User: The target is a Knr4/Smi1-like domain-containing protein from Jeotgalibacillus, possibly just one domain of it, and the binder is a nanobody.

Target sequence: MVSDIERKLNITLPPEYVNSYPEIVEHSALYFYQDDTSVPIAQFYPAIETEAVNLFSMHETALAEELQEGMYPFAETVDGDWLCFYFDRGRLEEPQIIYVSRDQVYENQEEAIFPVASRFVDFLYMLRK

Starting nanobody: QVQLVESGGGLVQAGGSLRLSCAASGRTFSIPAMGWFRQAQGKEREFVATILIIGSSTYYTNSVKGRFTISRDDATNTVYLQMNSLKPEDTAIYYCAAVSGIGARGYRRVDGMKYWGQGTQVTVSS

In silico complex, binder last:
């Protein structure tokens, strides 16, 4: 199932994301801190195509909103912003984790993108319930 | 949480070159942009150049375009300002600065910067 969406997106998802996905996609009001800023997460997008909103459809949405290449939304914040995998070293390499201020992407993308973690496992250690 | 240390300032004749360095240490991963500002005696601090950490886009104030180049080295967390064709009006204290935090704005404004170095003097003689 996850491997199908990896093939369609032509990326390799972090193993830690794949292993933790069933737990993080269910029922928890998760958040993380960065530099004294609390970021509550509204949902993690499904990594399967049986839902209308999923990793594939949200990547299509990000491209339609003119987000630059290599950025793949995997979660939505309570404010409607994105957490993305960013494959800055290539689609087969470990992506970093970024935050995207979605309403700034079209008009001010230079100030819309914020680093969060070097690896998904580091992002997992930031999460709180 | 982030410390910025500038170096490379000094006295140079007009038409000459200098390279400023800014070493960042501490919790540097969360910095989305770093840049250079300058303050001439009796004037307000002004924007010179900024570099985005993601995407590496660069921005310059008009008076330095074509003469100054900002760059960075990820391995050492160091940002550089190469200053060529220096003019007496470039004389100032040059400050390294960084924006930090999700939601930060103003990557080209003094009031957008959270972290500042102590400054390095650049003096261009005619």
């Amino acid at each position: 199932m996850v491997s199908d969406i990896e093939r369609k997106l032509n990326i390799t998802l972090p193993p830690e994301y794949v292993n933790s996905y069933p737990e993080i996609v269910e029922h928890s009001a998760l958040y993380f801190y960065q530099d004294d800023t609390s970021v509550p997460i509204a949902q993690f997008y499904p990594a399967i195509e049986t839902e209308a909103v999923n990793l594939f459809s949200m990547h299509e949405t990000a491209l339609a909103e003119e987000l630059q290449e290599g950025m793949y939304p995997f979660a939505e914040t309570v404010d409607g912003d994105w957490l993305c995998f960013y494959f800055d070293r290539g689609r087969l390499e470990e992506p970093q984790i970024i935050y995207v201020s979605r309403d700034q992407v079209y008009e001010n993308q230079e100030e819309a993108i914020f680093p969060v973690a070097s690896r998904f496992v580091d992002f997992l250690y930031m999460l709180r319930k | 949480q982030v410390q910025l240390v500038e170096s490379g300032g000094g006295l140079v004749q007009a038409g000459g070159s200098l390279r400023l360095s800014c070493a960042a240490s501490g919790r540097t991963f969360s910095i989305p942009a770093m840049g250079w500002f300058r303050q001439a005696q009796g004037k307000e601090r002004e924007f010179v150049a900024t570099i985005l950490i993601i995407g590496s886009s660069t921005y310059y104030t008009n008076s330095v375009k074509g003469r100054f180049t900002i760059s960075r080295d990820d391995a050492t967390n160091t940002v550089y300002l190469q200053m060529n064709s220096l003019k007496p009006e470039d004389t100032a204290i040059y400050y390294c600065a960084a924006v930090s935090g999700i939601g930060a704005r103003g990557y080209r404004r003094v009031d957008g910067m959270k972290y500042w170095g102590q400054g390095t003097q650049v003096t261009v003689s005619s």

How does this design sit on the target?

Expert: Structures and outcomes here all come from computer prediction, with nothing measured in the lab. Numbering runs sequentially along each chain rather than by an antibody scheme.

In CDR1, S30 rests on target Q34 and hydrogen-bonds to target D35, while P32 lies against target F114. In CDR2, I54 nestles among target Y86, I98, I113 and P115, and L52 and Y59 lean on target E110.

In CDR3, I102 meets the target's strand residues F32, Q34, Y99 and F114. S100 hydrogen-bonds to target D35, and R105 lies against the target's helical Q104. The backbones of G106 and Y107 hydrogen-bond to target E111, and R108 forms a salt bridge with its loop neighbour E110. This design is the first template, the running best against which a candidate is compared.

User: What does G101D do in CDR3?

Expert: It is expected to hurt badly. The binder's G101 only grazes target D35 and F114, and with aspartate there the candidate has no reliable placement. Repulsion from D35 is conceivable, but so is a simple lack of room for a side chain.

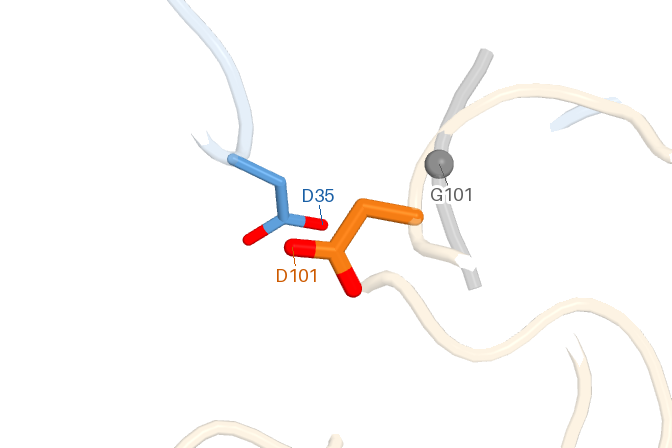
G101D near target D35, overlaid on the template's pose, with the old side chain gray, the new one orange and target residues blue. Throughout, dashed lines are the polar contacts of just the one model drawn; a bond that most other predictions lack is treated as absent in the text.

User: And G101Q+R105S?

Expert: Predicted affinity decreases sharply. Glutamine adds bulk at the same glycine, while serine shortens the side chain that reached target Q104. No dependable binding arrangement emerges, and either edit could be responsible.

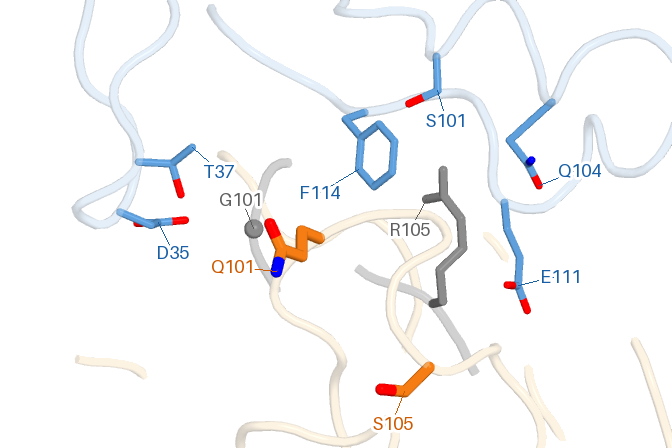
G101Q+R105S overlaid on the template's pose, with target D35, Q104, E111 and F114.

User: How does Y107N fare?

Expert: It is a much poorer predicted binder, with no trustworthy fit. The binder's Y107 both packs against target E111 and hydrogen-bonds to it through the backbone. Asparagine could in principle keep that bond, so the missing aromatic surface is the likelier problem.

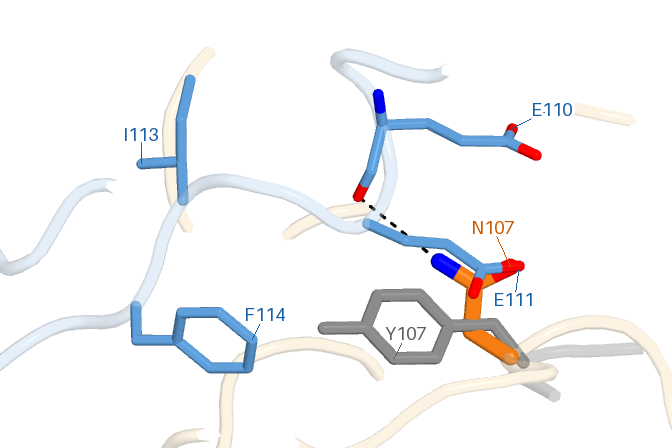
Y107N with target E110, E111, I113 and F114.

User: What about F29V+R108G?

Expert: The pair is expected to hurt greatly. In CDR1, F29 merely brushes target P115, V116 and S118, whereas R108 supplies the salt bridge to target E110. Glycine cannot make that bridge, a plausible reason the complex becomes uncertain, though the edits cannot be separated here.

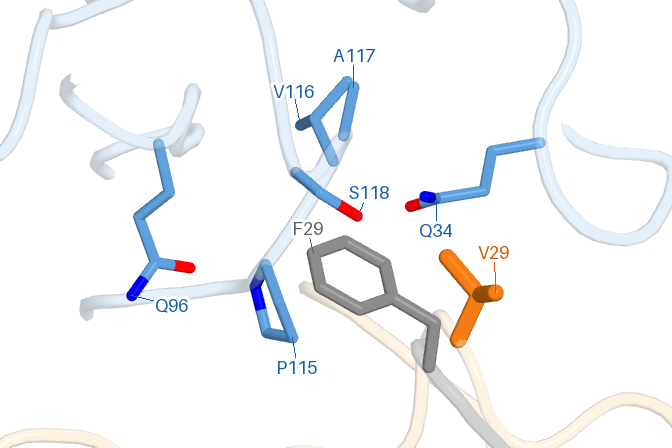
F29V overlaid on the template's pose, with target P115, V116 and S118.

User: What happens with I102L?

Expert: Predicted affinity falls steeply. The binder's I102 fits against target F32, Q34, Y99 and F114, but the leucine candidate finds no convincing position. Leucine has the same size and similar hydrophobicity with its branch farther out, which suggests that this largely aromatic patch selects for shape.

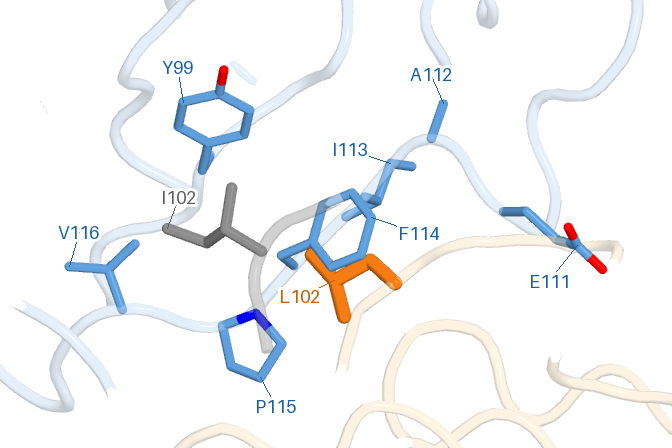
I102L overlaid on the template's pose, with target Y99, F114 and V116.

User: And L52A+I102V?

Expert: This is a far poorer predicted binder, again without a reliable placement. Alanine trims the CDR2 side chain that leans on target E110, and valine keeps isoleucine's branching but offers the aromatic patch one carbon less. Lost packing could explain it at either site.

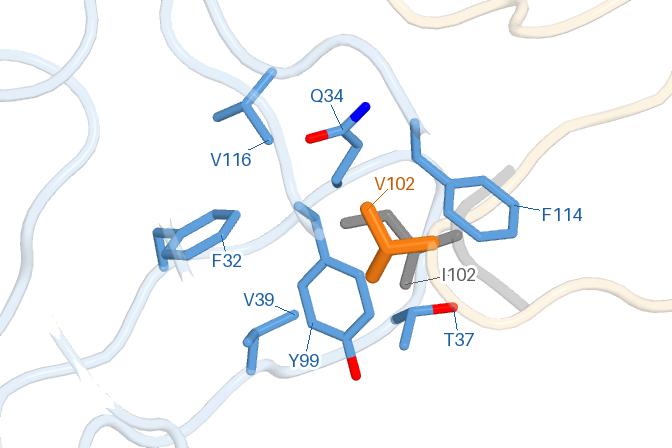
I102V with target F32, Q34, Y99 and F114.

User: What does R105K do by itself?

Expert: It is expected to hurt. The binder's R105 lies against target Q104, while lysine makes no consistent contact with the target. The positive charge remains, so in this template arginine's longer reach or flat tip may be what counts.

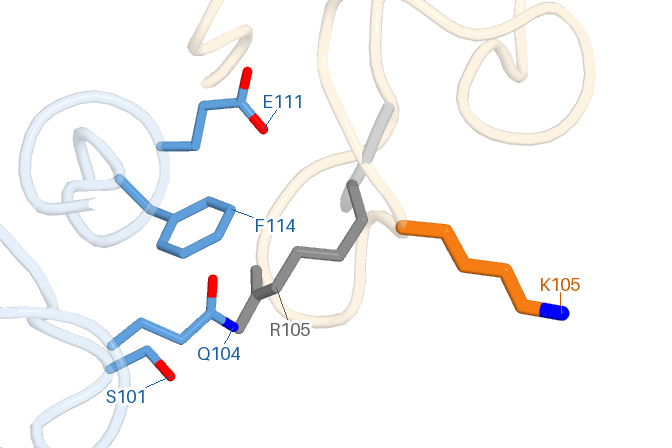
R105K with target Q104, E111 and F114.

User: How about G103W in CDR3?

Expert: Predicted affinity decreases greatly. The binder's G103 just skims target F114, and the tryptophan candidate cannot be positioned with confidence. Such a large ring may crowd the interface, or the loop may need a backbone shape that glycine adopts easily.

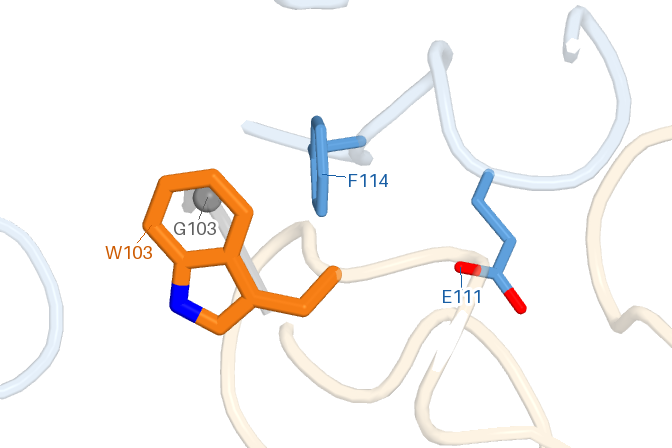
G103W overlaid on the template's pose, with target E111 and F114.

User: What comes of I54A+R105K?

Expert: A much poorer predicted binder, with no dependable fit. Alanine removes most of the side chain lodged among target Y86, I98, I113 and P115. R105K alone costs less, so emptying this hydrophobic patch probably adds to the damage.

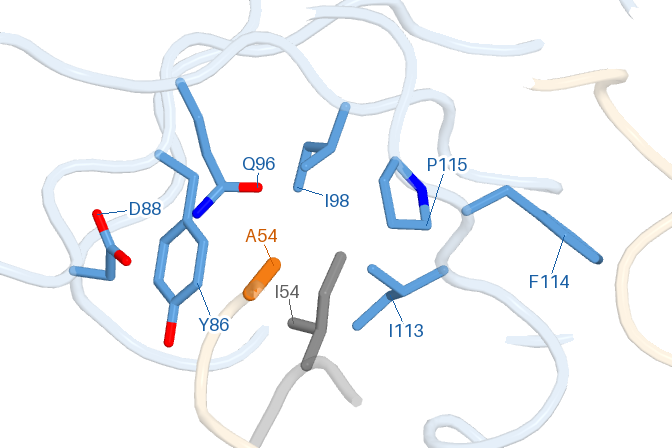
I54A with target Y86, I98, I113 and P115.

User: And G101H?

Expert: It is expected to hurt severely. The light touch of G101 on target D35 and F114 is gone, histidine finds no lasting partner, and the nanobody docks differently. That suggests the original arrangement cannot accommodate the ring.

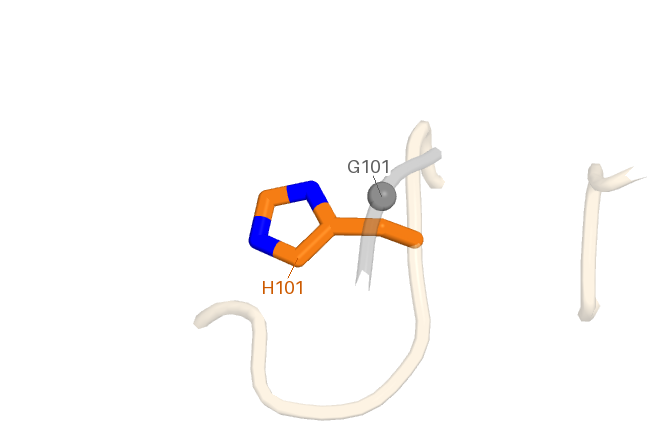
G101H with the old binder laid onto the new pose and no target residue close enough to draw.

User: What does F29L do in CDR1?

Expert: Predicted affinity increases. Phenylalanine grazes target P115, V116 and S118, and leucine grazes target Q34, P115 and S118. Both sit at the rim of the interface, and these faint contacts do not explain the gain. The candidate with L29 becomes the template.

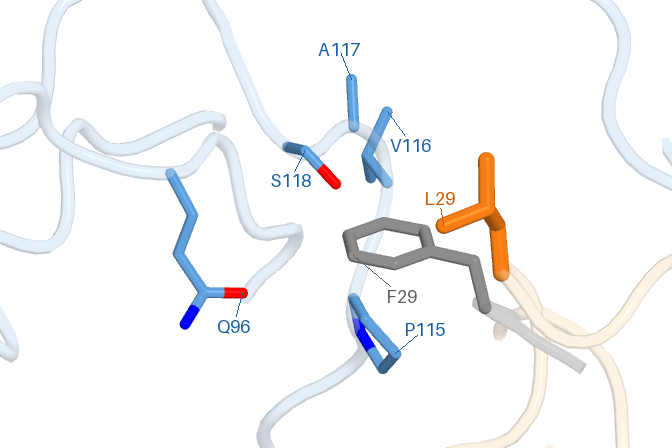
F29L with target P115, V116 and S118.

User: How does G101R fare on that template?

Expert: It is a far poorer predicted binder. Here the backbone of G101 hydrogen-bonds to target D35, while the arginine candidate has no credible placement. Acidic, neutral and basic replacements have all fared badly, which points to space or backbone geometry more than charge.

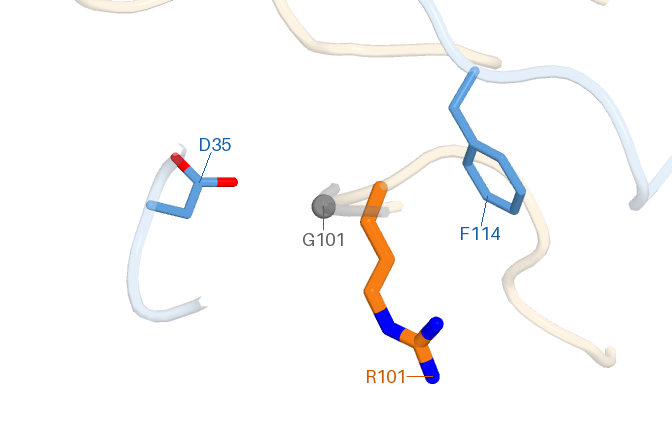
G101R overlaid on the template's pose, with target D35 and F114.

User: What about G106D in CDR3?

Expert: Predicted affinity drops sharply. The backbone of G106 hydrogen-bonds to target E111, but aspartate holds no stable contact. The binder also loses the Y107 backbone bond to E111, along with the R108 salt bridge and Y59 packing at target E110, though its S57 gains a hydrogen bond to E110. An acidic side chain beside these glutamates plausibly displaces the loop, by repulsion or crowding.

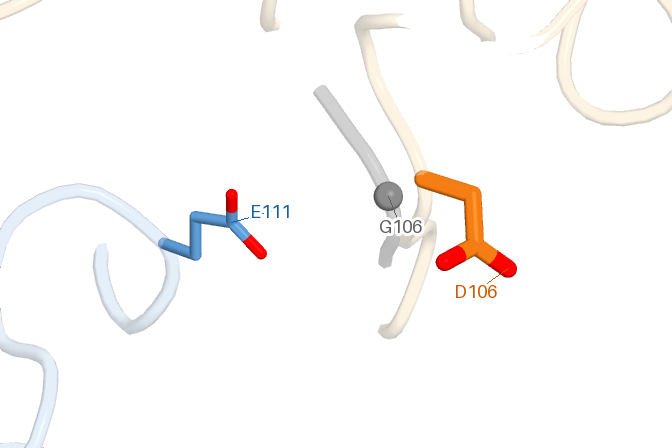
G106D with target E111.

User: And R105K+Y107W?

Expert: Together they are expected to help. The binder's W107 keeps the backbone bond to target E111 and extends its packing from E111 to target E110 and F114. K105 only brushes E111, giving up arginine's packing and hydrogen bond with target Q104, and the binder's S100 loses its bond to target D35.

The broader ring may outweigh those losses, especially as R105K hurts in the starting design. Y107W never appears alone, however, so the gain belongs to the pair. Both edits join L29 in the template.

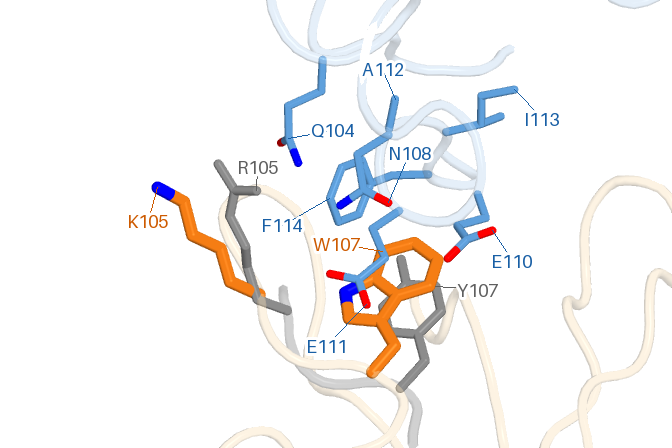
R105K+Y107W with target Q104, E110, E111 and F114.

User: What happens with L29Q?

Expert: It is a better predicted binder. In this template L29 lightly touches target P115, and glutamine lightly touches P115 and S118. A polar side chain may suit an exposed rim, but the contacts offer no clear explanation. Q29 is carried forward.

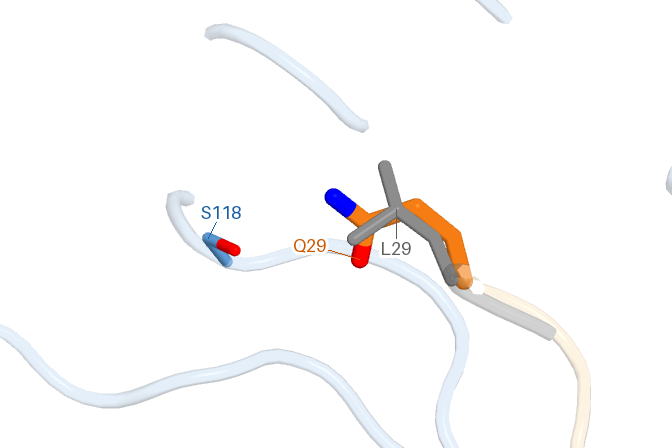
L29Q with target S118.

User: How about R108Y?

Expert: That edit is expected to hurt a great deal. The salt bridge from R108 to target E110 disappears, and tyrosine only skims target E111. The binder's G106 also loses its backbone bond to E111, so the charge pair probably helps hold this stretch of CDR3 in place.

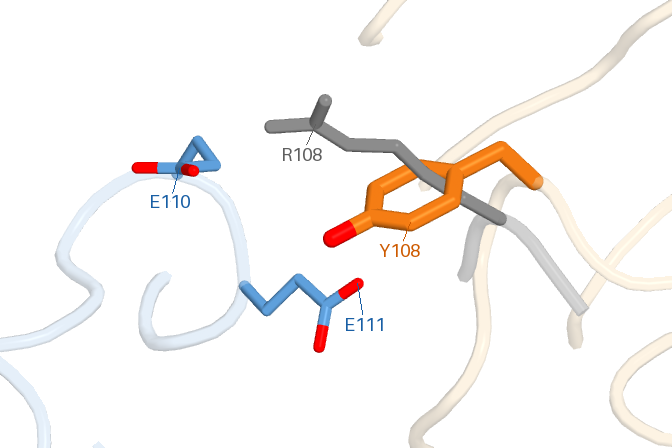
R108Y with target E110 and E111.

User: And I102T?

Expert: Predicted affinity decreases steeply. The binder's I102 is seated against target F32, Y99 and F114, and the threonine candidate settles nowhere reliably. Threonine branches in the same place but is smaller and polar, a likely mismatch for those rings. As with leucine, a partial resemblance to isoleucine seems insufficient.

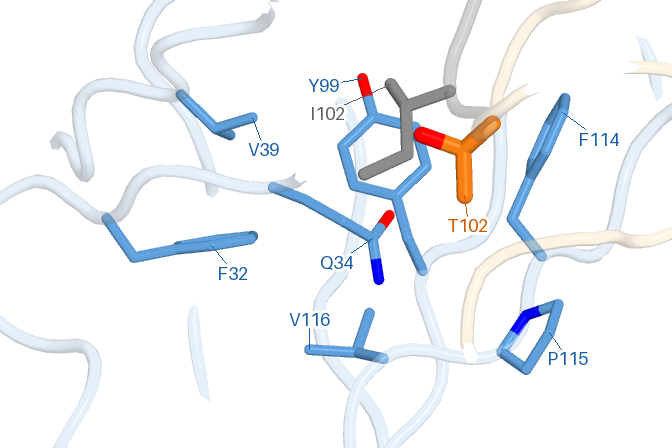
I102T overlaid on the template's pose, with target F32, Y99 and F114.

User: Which design comes out best overall?

Expert: The one carrying F29Q+R105K+Y107W relative to the start. It is a far better predicted binder than the starting design, and its interface is modelled with confidence.

Final nanobody: QVQLVESGGGLVQAGGSLRLSCAASGRTQSIPAMGWFRQAQGKEREFVATILIIGSSTYYTNSVKGRFTISRDDATNTVYLQMNSLKPEDTAIYYCAAVSGIGAKGWRRVDGMKYWGQGTQVTVSS

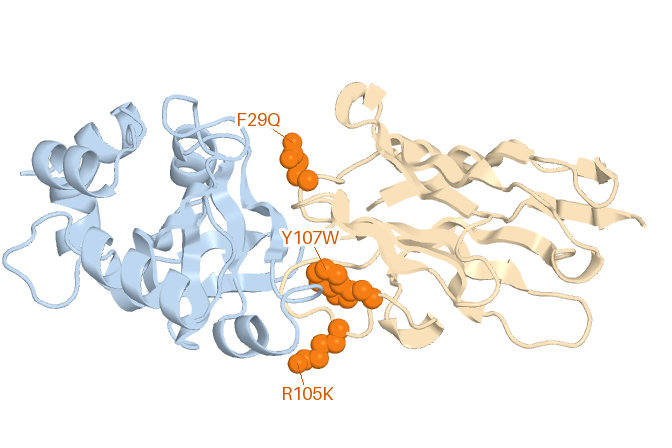
The whole final complex, with the target pale blue, the binder pale orange and the side chains that differ from the start as orange spheres.

User: What does this target want from a binder?

Expert: The predictions favor closely fitted hydrophobic side chains on its strands: isoleucine at binder position 102 against target F32, Y99 and F114, and isoleucine at 54 against target Y86, I98, I113 and P115.

At the target's acidic E110 and E111 loop, they favor R108 for the salt bridge, G106 for its backbone hydrogen bond, and a large aromatic at 107, with tryptophan alongside K105 doing best. The binder's S30, P32, L52 and Y59 keep supporting contacts, though none is edited alone. At rim position 29, glutamine is preferred over leucine, and leucine over phenylalanine.

They argue against adding side chains at binder glycines 101, 103 and 106, removing the positive charge at 108, shrinking 54 or 107, and making even conservative swaps at 102.